The target is a putative phage protein with a possible role in DNA packaging, and the binder is an antibody Fv with heavy and light chains.

Target sequence: MLESVKLALRVTISDFDEEIQGLIDAAKRDLSISGVDVIDETDPLIRRAIITYCKAHFGYDNPDAERLQASYESLKEHLSLSFEYRAVDDNATS

Starting design: VH: QVQLQESGPGLVKPSETLSLTCSISGVSISSYVSSWIRQSPGKGLEWIGYISSRGRTNYNPSLKSRLTISVDTSKNQFSLKITSVTAADTAVYYCASSSTPYNLDFAYWGQGTPVTVSS VL: EIVLTQSPATLSVSPGGRASLSCRASQSIGSYLSWYQQKPGQAPRLVIYGDFIRATDISPRFSGSRSGTDFNLTISRMQSGDFAVYFCQQDYRGLVTFGQGTKLEIK

Predicted starting complex, target first:
């Protein structure tokens, strides 16, 4: 995941690896809080959501931050409403 | 206006240490990624190494054992040392800078300083 | 080591013509390719970065493109100031290599 986000951010040096990994982890947490239970970094939509989140939040004076955040929120909402990304109810399966 | 200027001896004897300094004006050296690049008729352009905005160095693997790049932030300068030089180190030496702290798109270049390694 | 192979070594173009310069990477490097122009006695000048993004003050007559590991620089409506040597450069994973150059000369 880290290298894919670095490519999208146009970051080639390793100085920002810890910061970017922190943003990846924050995106996953935010997806989980919003009801996206199945978070697989190999899934194309999960990857897109994480990348969009990282693009919105990397650096402090990003002029595209509002547009990217809106795109992220739209994708997050779509994922949270999709059965494929919801955990199986323990009561229904146990 | 960002400007870079190389300085140092133009003639270095074999087996000695090549030492160059790059002075940066118009921007803090801590803003971008600073690199040394050399050019010779036989080898073309060869990247030597960088020092990042956060002080991390990375070197061309073929030269790494002989290289030191360091920074003096109070003087807004960074420097290059190459030990045990040979005729193969004869080149025009450039300092260059990115326009971002994130990668090595060399937006700014010094004018270059020729260095000859000769007895 | 990532090798950048430029072709042709020399390209002759009439003023007003169109030039296409090739750079091939020895492996996948993503979108981390830059192009530089160098005139005699001068430092290289950044013209394209990120495969196709023009640097500051570079004419729209310059354009970059990529197909897999093959990269191209195209210069339309060639002017006298465009005749120079052009180098490609990559910085994938913070290690930099340059191509050997293409000399663009007046026909």
């Amino acid at each position: 995941m880290l290298e894919s986000v670095k490519l999208a951010l146009r970051v080639t040096i390793s100085d920002f690896d810890e910061e970017i990994q922190g943003l990846i982890d924050a995106a996953k947490r935010d997806l989980s809080i919003s009801g996206v239970d199945v978070i697989d970094e190999t899934d194309p939509l999960i990857r897109r959501a994480i990348i969009t989140y990282c693009k919105a939040h990397f650096g402090y004076d990003n002029p595209d931050a509002e547009r990217l955040q809106a795109s992220y929120e739209s994708l997050k909402e779509h994922l949270s409403l999709s059965f494929e990304y919801r955990a199986v109810d323990d009561n229904a399966t146990s | 206006q960002v400007q870079l200027q190389e300085s140092g001896p133009g003639l270095v004897k074999p087996s000695e240490t090549l030492s160059l300094t790059c002075s940066i004006s118009g921007v803090s050296i801590s803003s971008y990624v600073s690199s040394w690049i050399r050019q010779s008729p036989g080898k073309g352009l060869e990247w030597i190494g960088y020092i990042s905005s956060r002080g991390r160095t990375n070197y061309n693997p073929s030269l790494k054992s002989r290289l030191t790049i360091s920074v003096d932030t109070s003087k807004n300068q960074f420097s290059l040392k190459i030990t045990s030089v040979t005729a193969a180190d004869t080149a025009v030496y450039y300092c260059a800078s990115s326009s971002t702290p994130y990668n090595l798109d060399f937006a700014y270049w010094g004018q270059g300083t020729p260095v000859t390694v000769s007895s | 080591e990532i090798v950048l192979t430029q072709s042709p070594a020399t390209l002759s173009v009439s003023p007003g013509g169109r030039a296409s310069l090739s750079c091939r990477a020895s492996q996948s490097i993503g979108s981390y390719l830059s192009w530089y122009q160098q005139k005699p006695g001068q430092a290289p000048r950044l013209v394209i970065y990120g495969d196709f993004i023009r640097a500051t003050d570079i004419s729209p007559r310059f354009s970059g493109s990529r197909s897999g590991t093959d990269f191209n620089l195209t210069i339309s409506r060639m002017q006298s100031g465009d005749f120079a040597v052009y180098f490609c450069q990559q910085d994938y994973r913070g290690l930099v290599t340059f191509g050997q150059g293409t000399k663009l000369e007046i026909k």

Numbering runs sequentially along each chain, and residues without a chain label belong to the target. The site centres on the loop from Arg10 to Phe16, bordered by helical Leu7 and Glu19 and by Phe58 in another loop. All structures and binding effects here come from calculation, not experiment. Each round mutates the best design so far, called the parent.

Round 1. Light-chain Tyr32 lies against Leu7 and Thr12 and hydrogen-bonds to the Leu7 backbone. What happens on changing Tyr32 to Asn?

Prediction: Predicted affinity increases, and this design becomes the parent. Asn32 keeps only the Thr12 contact, while light-chain Tyr92 takes over against Leu7. The smaller side chain may let the neighbouring loops settle more comfortably.

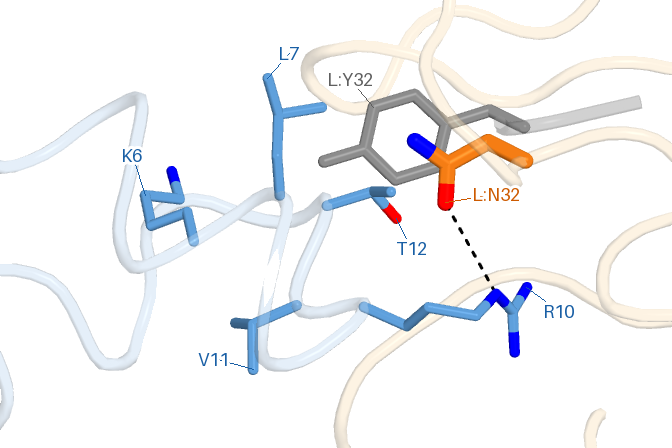
Light-chain Tyr32 to Asn near Leu7, Arg10 and Thr12, with the old side chain gray, the new one orange and target residues blue. Each close-up shows one of several predicted models, with close polar atoms joined by dashes; the discussion ignores those that don't recur across predictions.

Round 2. Heavy-chain Asn103 hydrogen-bonds to the Arg10 backbone and touches Thr12. How does Asn103 to Met fare?

Prediction: The mutation is predicted to be deleterious. Methionine rests on both residues but lacks the hydrogen bond, and heavy-chain Asp105 loses its salt bridge to Arg10. New contacts with Ile13 apparently cannot replace these polar links.

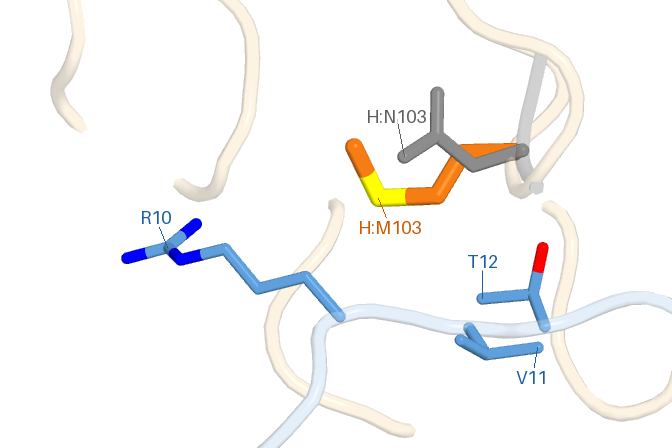
Heavy-chain Asn103 to Met beside Arg10, Val11 and Thr12.

Round 3. Heavy-chain Tyr50 packs against Ile13. What follows from Tyr50 to Trp?

Prediction: Predicted affinity decreases sharply. The antibody adopts a different pose, with Trp50 against Phe83 and Val88. The larger ring system may not fit beside Ile13.

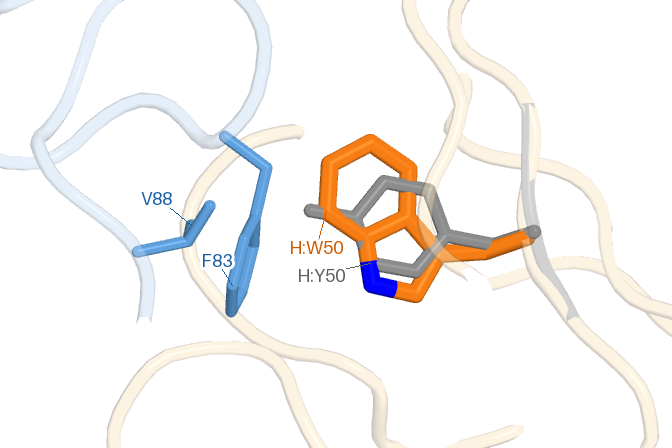
Heavy-chain Tyr50 to Trp with Phe83 and Val88, the parent overlaid on the mutant's pose.

Round 4. Light-chain Gly94 forms a backbone-to-backbone hydrogen bond with Thr12. What is the effect of Gly94 to Leu?

Prediction: This is predicted to be strongly deleterious. Leucine touches Thr12 and Ile13, but the backbone bond disappears, as does the contact between light-chain Asn32 and Thr12. Glycine probably permits a close approach that a side chain obstructs.

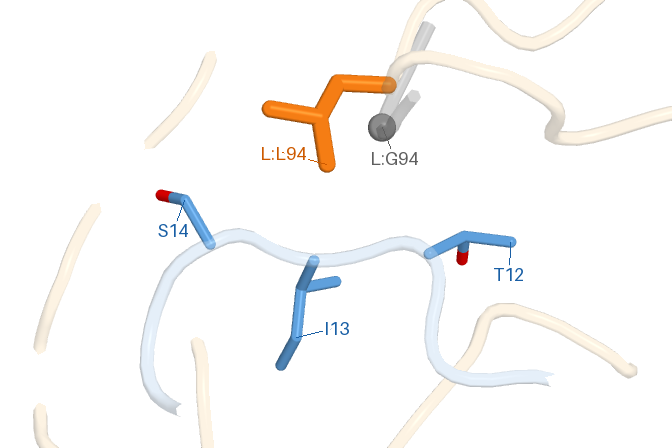
Light-chain Gly94 to Leu next to Thr12, Ile13 and Ser14.

Round 5. With heavy-chain Tyr50 still resting on Ile13, what does Tyr50 to Met do?

Prediction: Predicted affinity decreases, although methionine still reaches Ile13. The contacts alone do not explain this; tyrosine's flat, rigid ring may simply fit better.

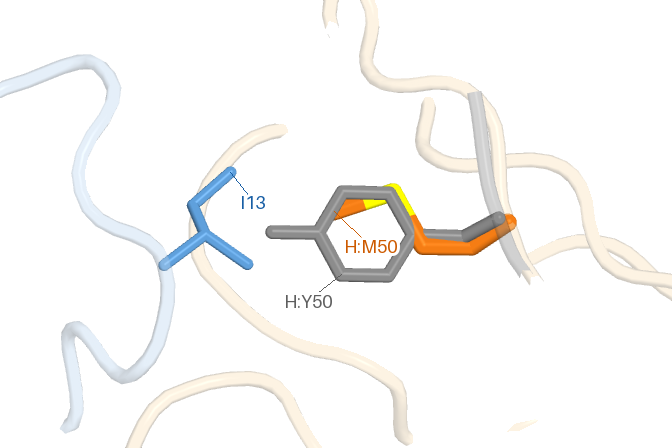
Heavy-chain Tyr50 to Met beside Ile13.

Round 6. In the heavy chain, Arg56 touches Asp15, Asn103 bonds to the Arg10 backbone and meets Thr12, and Leu104 grazes Thr12 and Ile13. How do Arg56 to Ile, Asn103 to His and Leu104 to Tyr fare together?

Prediction: Predicted affinity decreases greatly, and no reliable binding arrangement emerges. Two added rings could crowd the target loop, but no single mutation can be blamed.

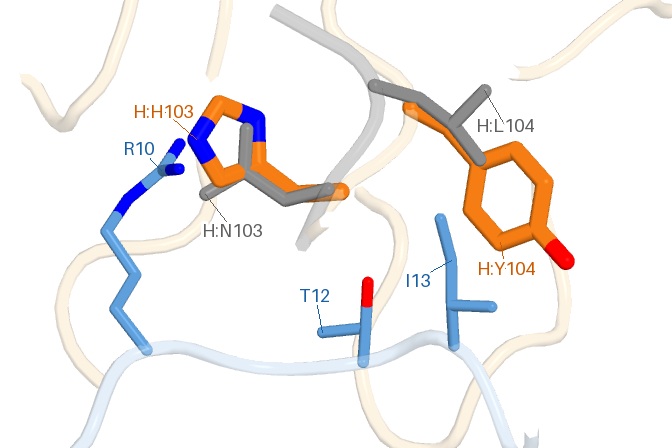
Heavy-chain Asn103 to His and Leu104 to Tyr near Arg10, Thr12 and Ile13.

Round 7. Heavy-chain Asn103 retains its bond to the Arg10 backbone and its Thr12 contact. What about Asn103 to Ser?

Prediction: Serine is predicted to be deleterious. It only brushes Arg10 and Thr12, and a new contact between light-chain Arg93 and Glu3 does not compensate. As with methionine, the hydrogen bond is gone, suggesting that both asparagine's reach and its polarity matter.

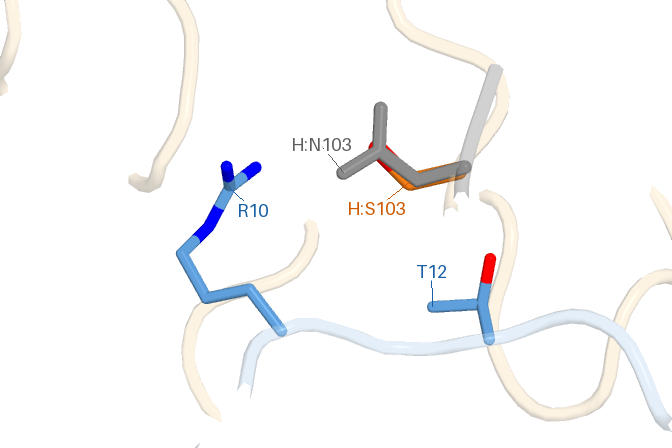
Heavy-chain Asn103 to Ser beside Arg10 and Thr12.

Round 8. Heavy-chain Arg54 bonds to the Asp15 backbone, touches Phe16 and pairs with Glu19. In the same chain, Pro101 meets Phe16, and Asn103 engages Arg10 and Thr12. What comes of Arg54 to His, Pro101 to Trp and Asn103 to Tyr?

Prediction: The combination is predicted to be highly deleterious, leaving the antibody's placement uncertain. Added bulk in the third heavy-chain loop is a possible cause, though this round cannot separate the three effects.

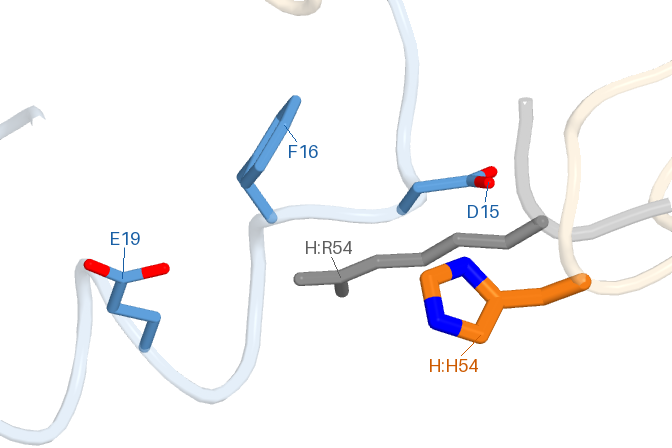
Heavy-chain Arg54 to His near Asp15, Phe16 and Glu19.

Round 9. Heavy-chain Pro101 touches Phe16, light-chain Asn32 touches Thr12, and light-chain Gly94 bonds to the Thr12 backbone. What if Pro101 to Tyr, Asn32 to Tyr and Gly94 to Asn are combined?

Prediction: A large decrease in affinity is predicted, with no dependable model of the complex. All three mutations enlarge residues close to the target loop, so crowding is plausible.

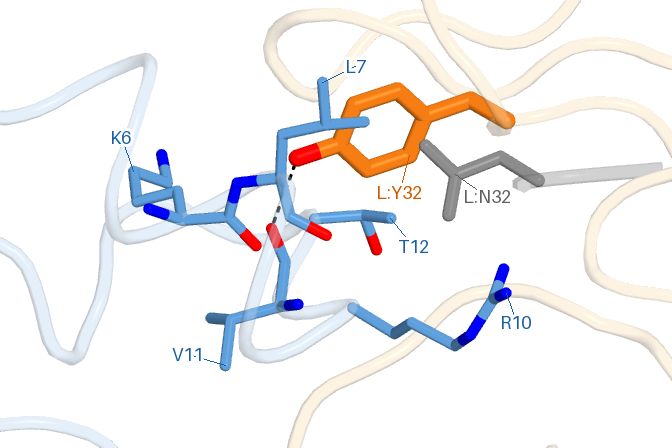
Light-chain Asn32 to Tyr near Leu7, Arg10 and Thr12.

Round 10. Light-chain Tyr92 covers Leu7. How does Tyr92 to Gly affect binding?

Prediction: Predicted affinity decreases. Glycine leaves Leu7 and scarcely reaches Thr12. Although heavy-chain Leu104 gains contact with Ile13, the lost hydrophobic cover probably matters more.

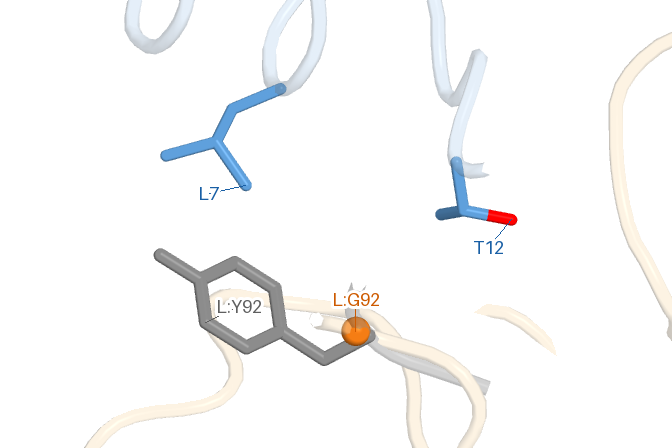
Light-chain Tyr92 to Gly with Leu7 and Thr12.

Round 11. Heavy-chain Pro101 sits against Phe16. What does Pro101 to Trp do alone?

Prediction: It is predicted to be severely deleterious, and the antibody finds no convincing pose. Tryptophan may be too large, or proline may hold the loop in shape. This mutation would suffice to explain round 8.

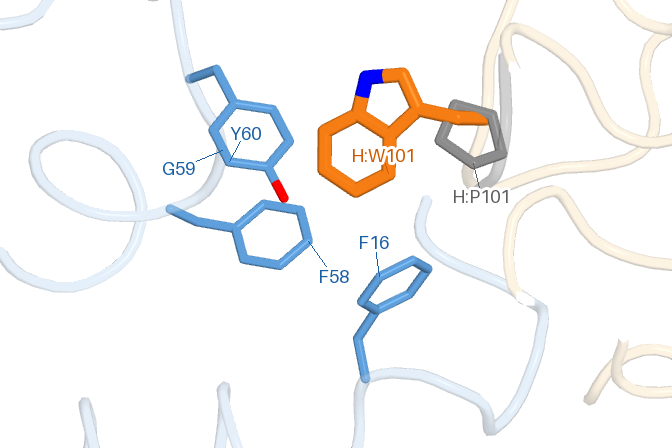
Heavy-chain Pro101 to Trp near Phe16, Phe58, Gly59 and Tyr60.

Round 12. Heavy-chain Tyr102 nestles among Val11, Phe16 and Phe58, its backbone bonded to that of Thr12. Light-chain Ser31 makes a backbone hydrogen bond to Arg10, and light-chain Ile53 has no consistent target contact. What results from Tyr102 to Trp, Ser31 to Asp and Ile53 to Val?

Prediction: The set is predicted to be beneficial and is carried forward as the new parent. Trp102 keeps tyrosine's contacts and adds Gly59, Asp31 keeps the backbone bond, and Val53 stays clear of the target. In the heavy chain, Leu104 gains Ile13 while Asn103 loses Thr12. Fuller filling of the hydrophobic patch could help, as could negative charge near Arg10, but neither is tested alone.

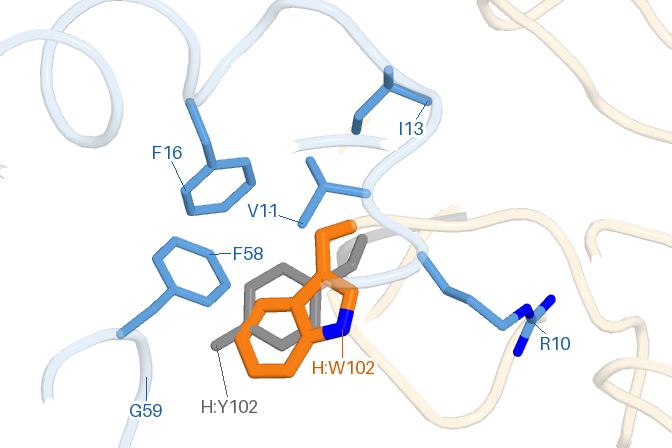
Heavy-chain Tyr102 to Trp among Val11, Phe16, Phe58 and Gly59.

Round 13. Heavy-chain Arg54 engages the Asp15 backbone, Phe16 and, through a salt bridge, Glu19. What is the effect of Arg54 to Gln?

Prediction: The mutation is predicted to be roughly neutral, and the parent stays. Glutamine merely touches Asp15. The salt bridge seems to contribute little, perhaps because water competes for both charges.

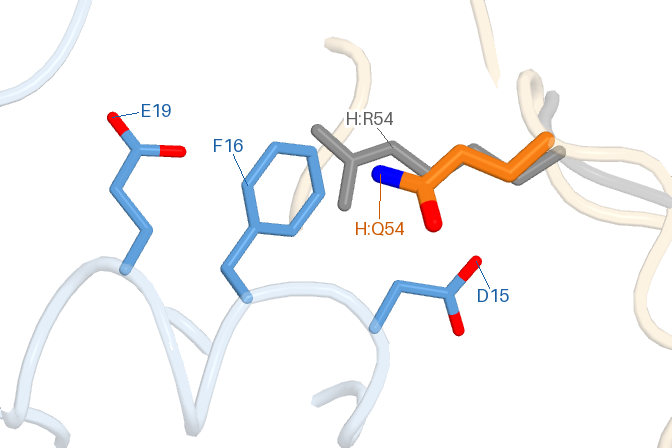
Heavy-chain Arg54 to Gln near Asp15, Phe16 and Glu19.

Round 14. In the heavy chain, Arg54 spans Asp15, Phe16 and Glu19, Trp102 lies on Val11, Phe16, Phe58 and Gly59, and Asn103 bonds to the Arg10 backbone. How do Arg54 to Ser, Trp102 to Phe and Asn103 to Ser fare?

Prediction: Predicted affinity decreases steeply. Ser54 bonds to Asp15, Phe102 gives up Gly59 while adding a backbone bond to Ile13, and Ser103 loses the Arg10 bond. Heavy-chain Asp105 also loses its salt bridge. Ser103 is unfavorable alone in round 7, so it probably explains part of the drop.

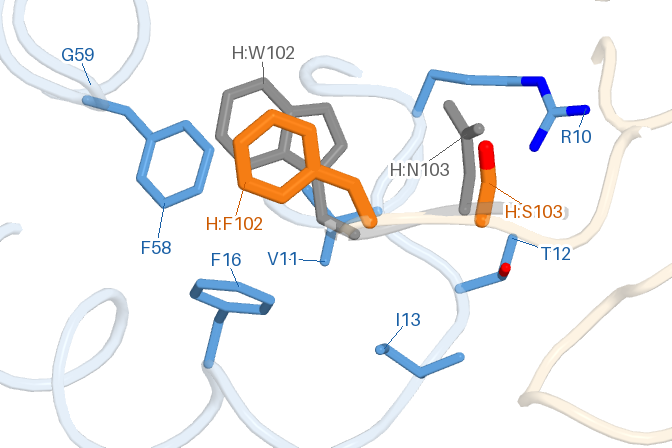
Heavy-chain Trp102 to Phe and Asn103 to Ser near Arg10, Val11, Phe16 and Phe58.

Round 15. Heavy-chain Tyr50 and Leu104 both touch Ile13, while light-chain Asp91 hydrogen-bonds to Thr12. What follows from Tyr50 to Leu, Leu104 to Ile and Asp91 to Arg?

Prediction: Together they are predicted to be very deleterious, and no trustworthy pose results. Reshaped packing around Ile13 and the charge reversal beside Thr12 are both possible causes.

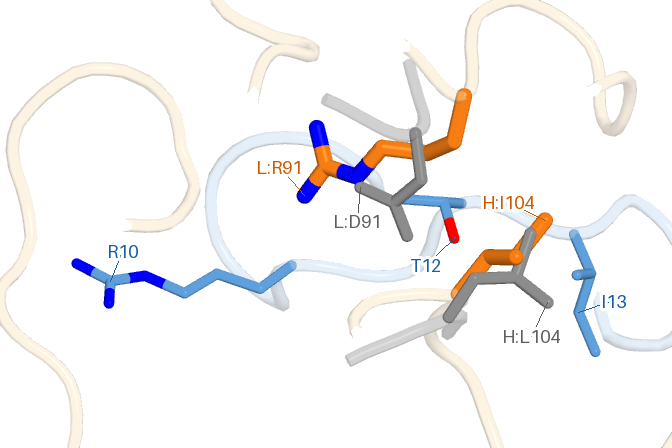
Heavy-chain Leu104 to Ile and light-chain Asp91 to Arg near Arg10, Thr12 and Ile13.

Round 16. Light-chain Asn32 now hydrogen-bonds to Arg10 and touches Thr12. What does Asn32 to Asp do?

Prediction: Predicted affinity decreases substantially. Aspartate forms a salt bridge with Arg10 but leaves Thr12, and heavy-chain Arg56 loses a hydrogen bond to Ser14. Another negative charge beside light-chain Asp31 may be costly to accommodate.

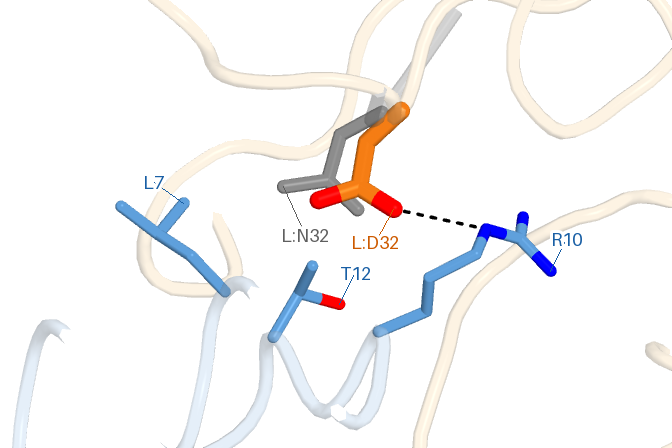
Light-chain Asn32 to Asp with Leu7, Arg10 and Thr12.

Round 17. With light-chain Asn32 against Arg10 and Thr12, what happens on making Asn32 to Tyr alone?

Prediction: The reversion is predicted to be strongly deleterious. Tyrosine bonds to the backbones of Lys6, Leu7 and Val11 and touches Leu7, Arg10 and Thr12, yet light-chain Tyr92 loses Leu7. Mirroring round 1, this suggests that the two tyrosines compete, and that more contacts need not mean a better fit.

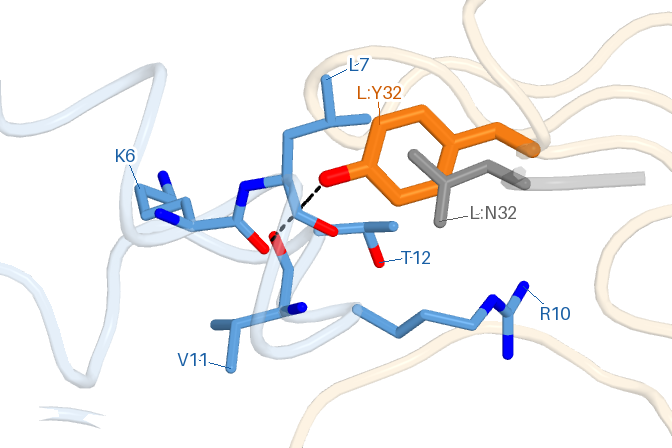
Light-chain Asn32 to Tyr with Lys6, Leu7, Arg10, Val11 and Thr12.

The best design is the one from round 12, carrying heavy-chain Tyr102 to Trp and light-chain Ser31 to Asp, Tyr32 to Asn and Ile53 to Val. Its predicted affinity is far higher than the starting design's, though confidence in the modelled interface is only moderate.

Final design: VH: QVQLQESGPGLVKPSETLSLTCSISGVSISSYVSSWIRQSPGKGLEWIGYISSRGRTNYNPSLKSRLTISVDTSKNQFSLKITSVTAADTAVYYCASSSTPWNLDFAYWGQGTPVTVSS VL: EIVLTQSPATLSVSPGGRASLSCRASQSIGDNLSWYQQKPGQAPRLVIYGDFVRATDISPRFSGSRSGTDFNLTISRMQSGDFAVYFCQQDYRGLVTFGQGTKLEIK

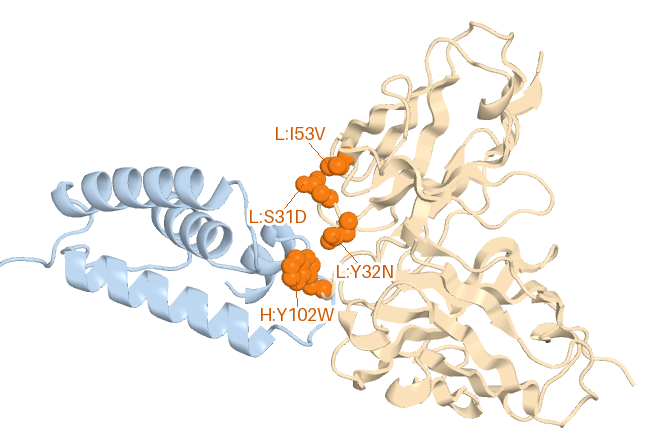
The final complex, with the target pale blue, the binder pale orange and side chains that differ from the start as orange spheres.

The predictions favor a binder that grips the Arg10 to Phe16 loop with close hydrogen bonds and covers the hydrophobic residues around it. In the heavy chain, that means Tyr50 on Ile13, Pro101 against Phe16, and Asn103 reaching the Arg10 backbone, with Asp105 pairing with that arginine. A large aromatic at 102 covers Val11, Phe16 and Phe58, although tryptophan's advantage there is not isolated. Position 54 accepts glutamine about as well as arginine.

In the light chain, the predictions favor a small, neutral amide at 32, tyrosine at 92 over Leu7, and glycine at 94 against the Thr12 backbone. They disfavor extra bulk at heavy-chain 50 and 101 or light-chain 32 and 94, a negative charge at light-chain 32, and trading the loop's backbone hydrogen bonds for hydrophobic contact.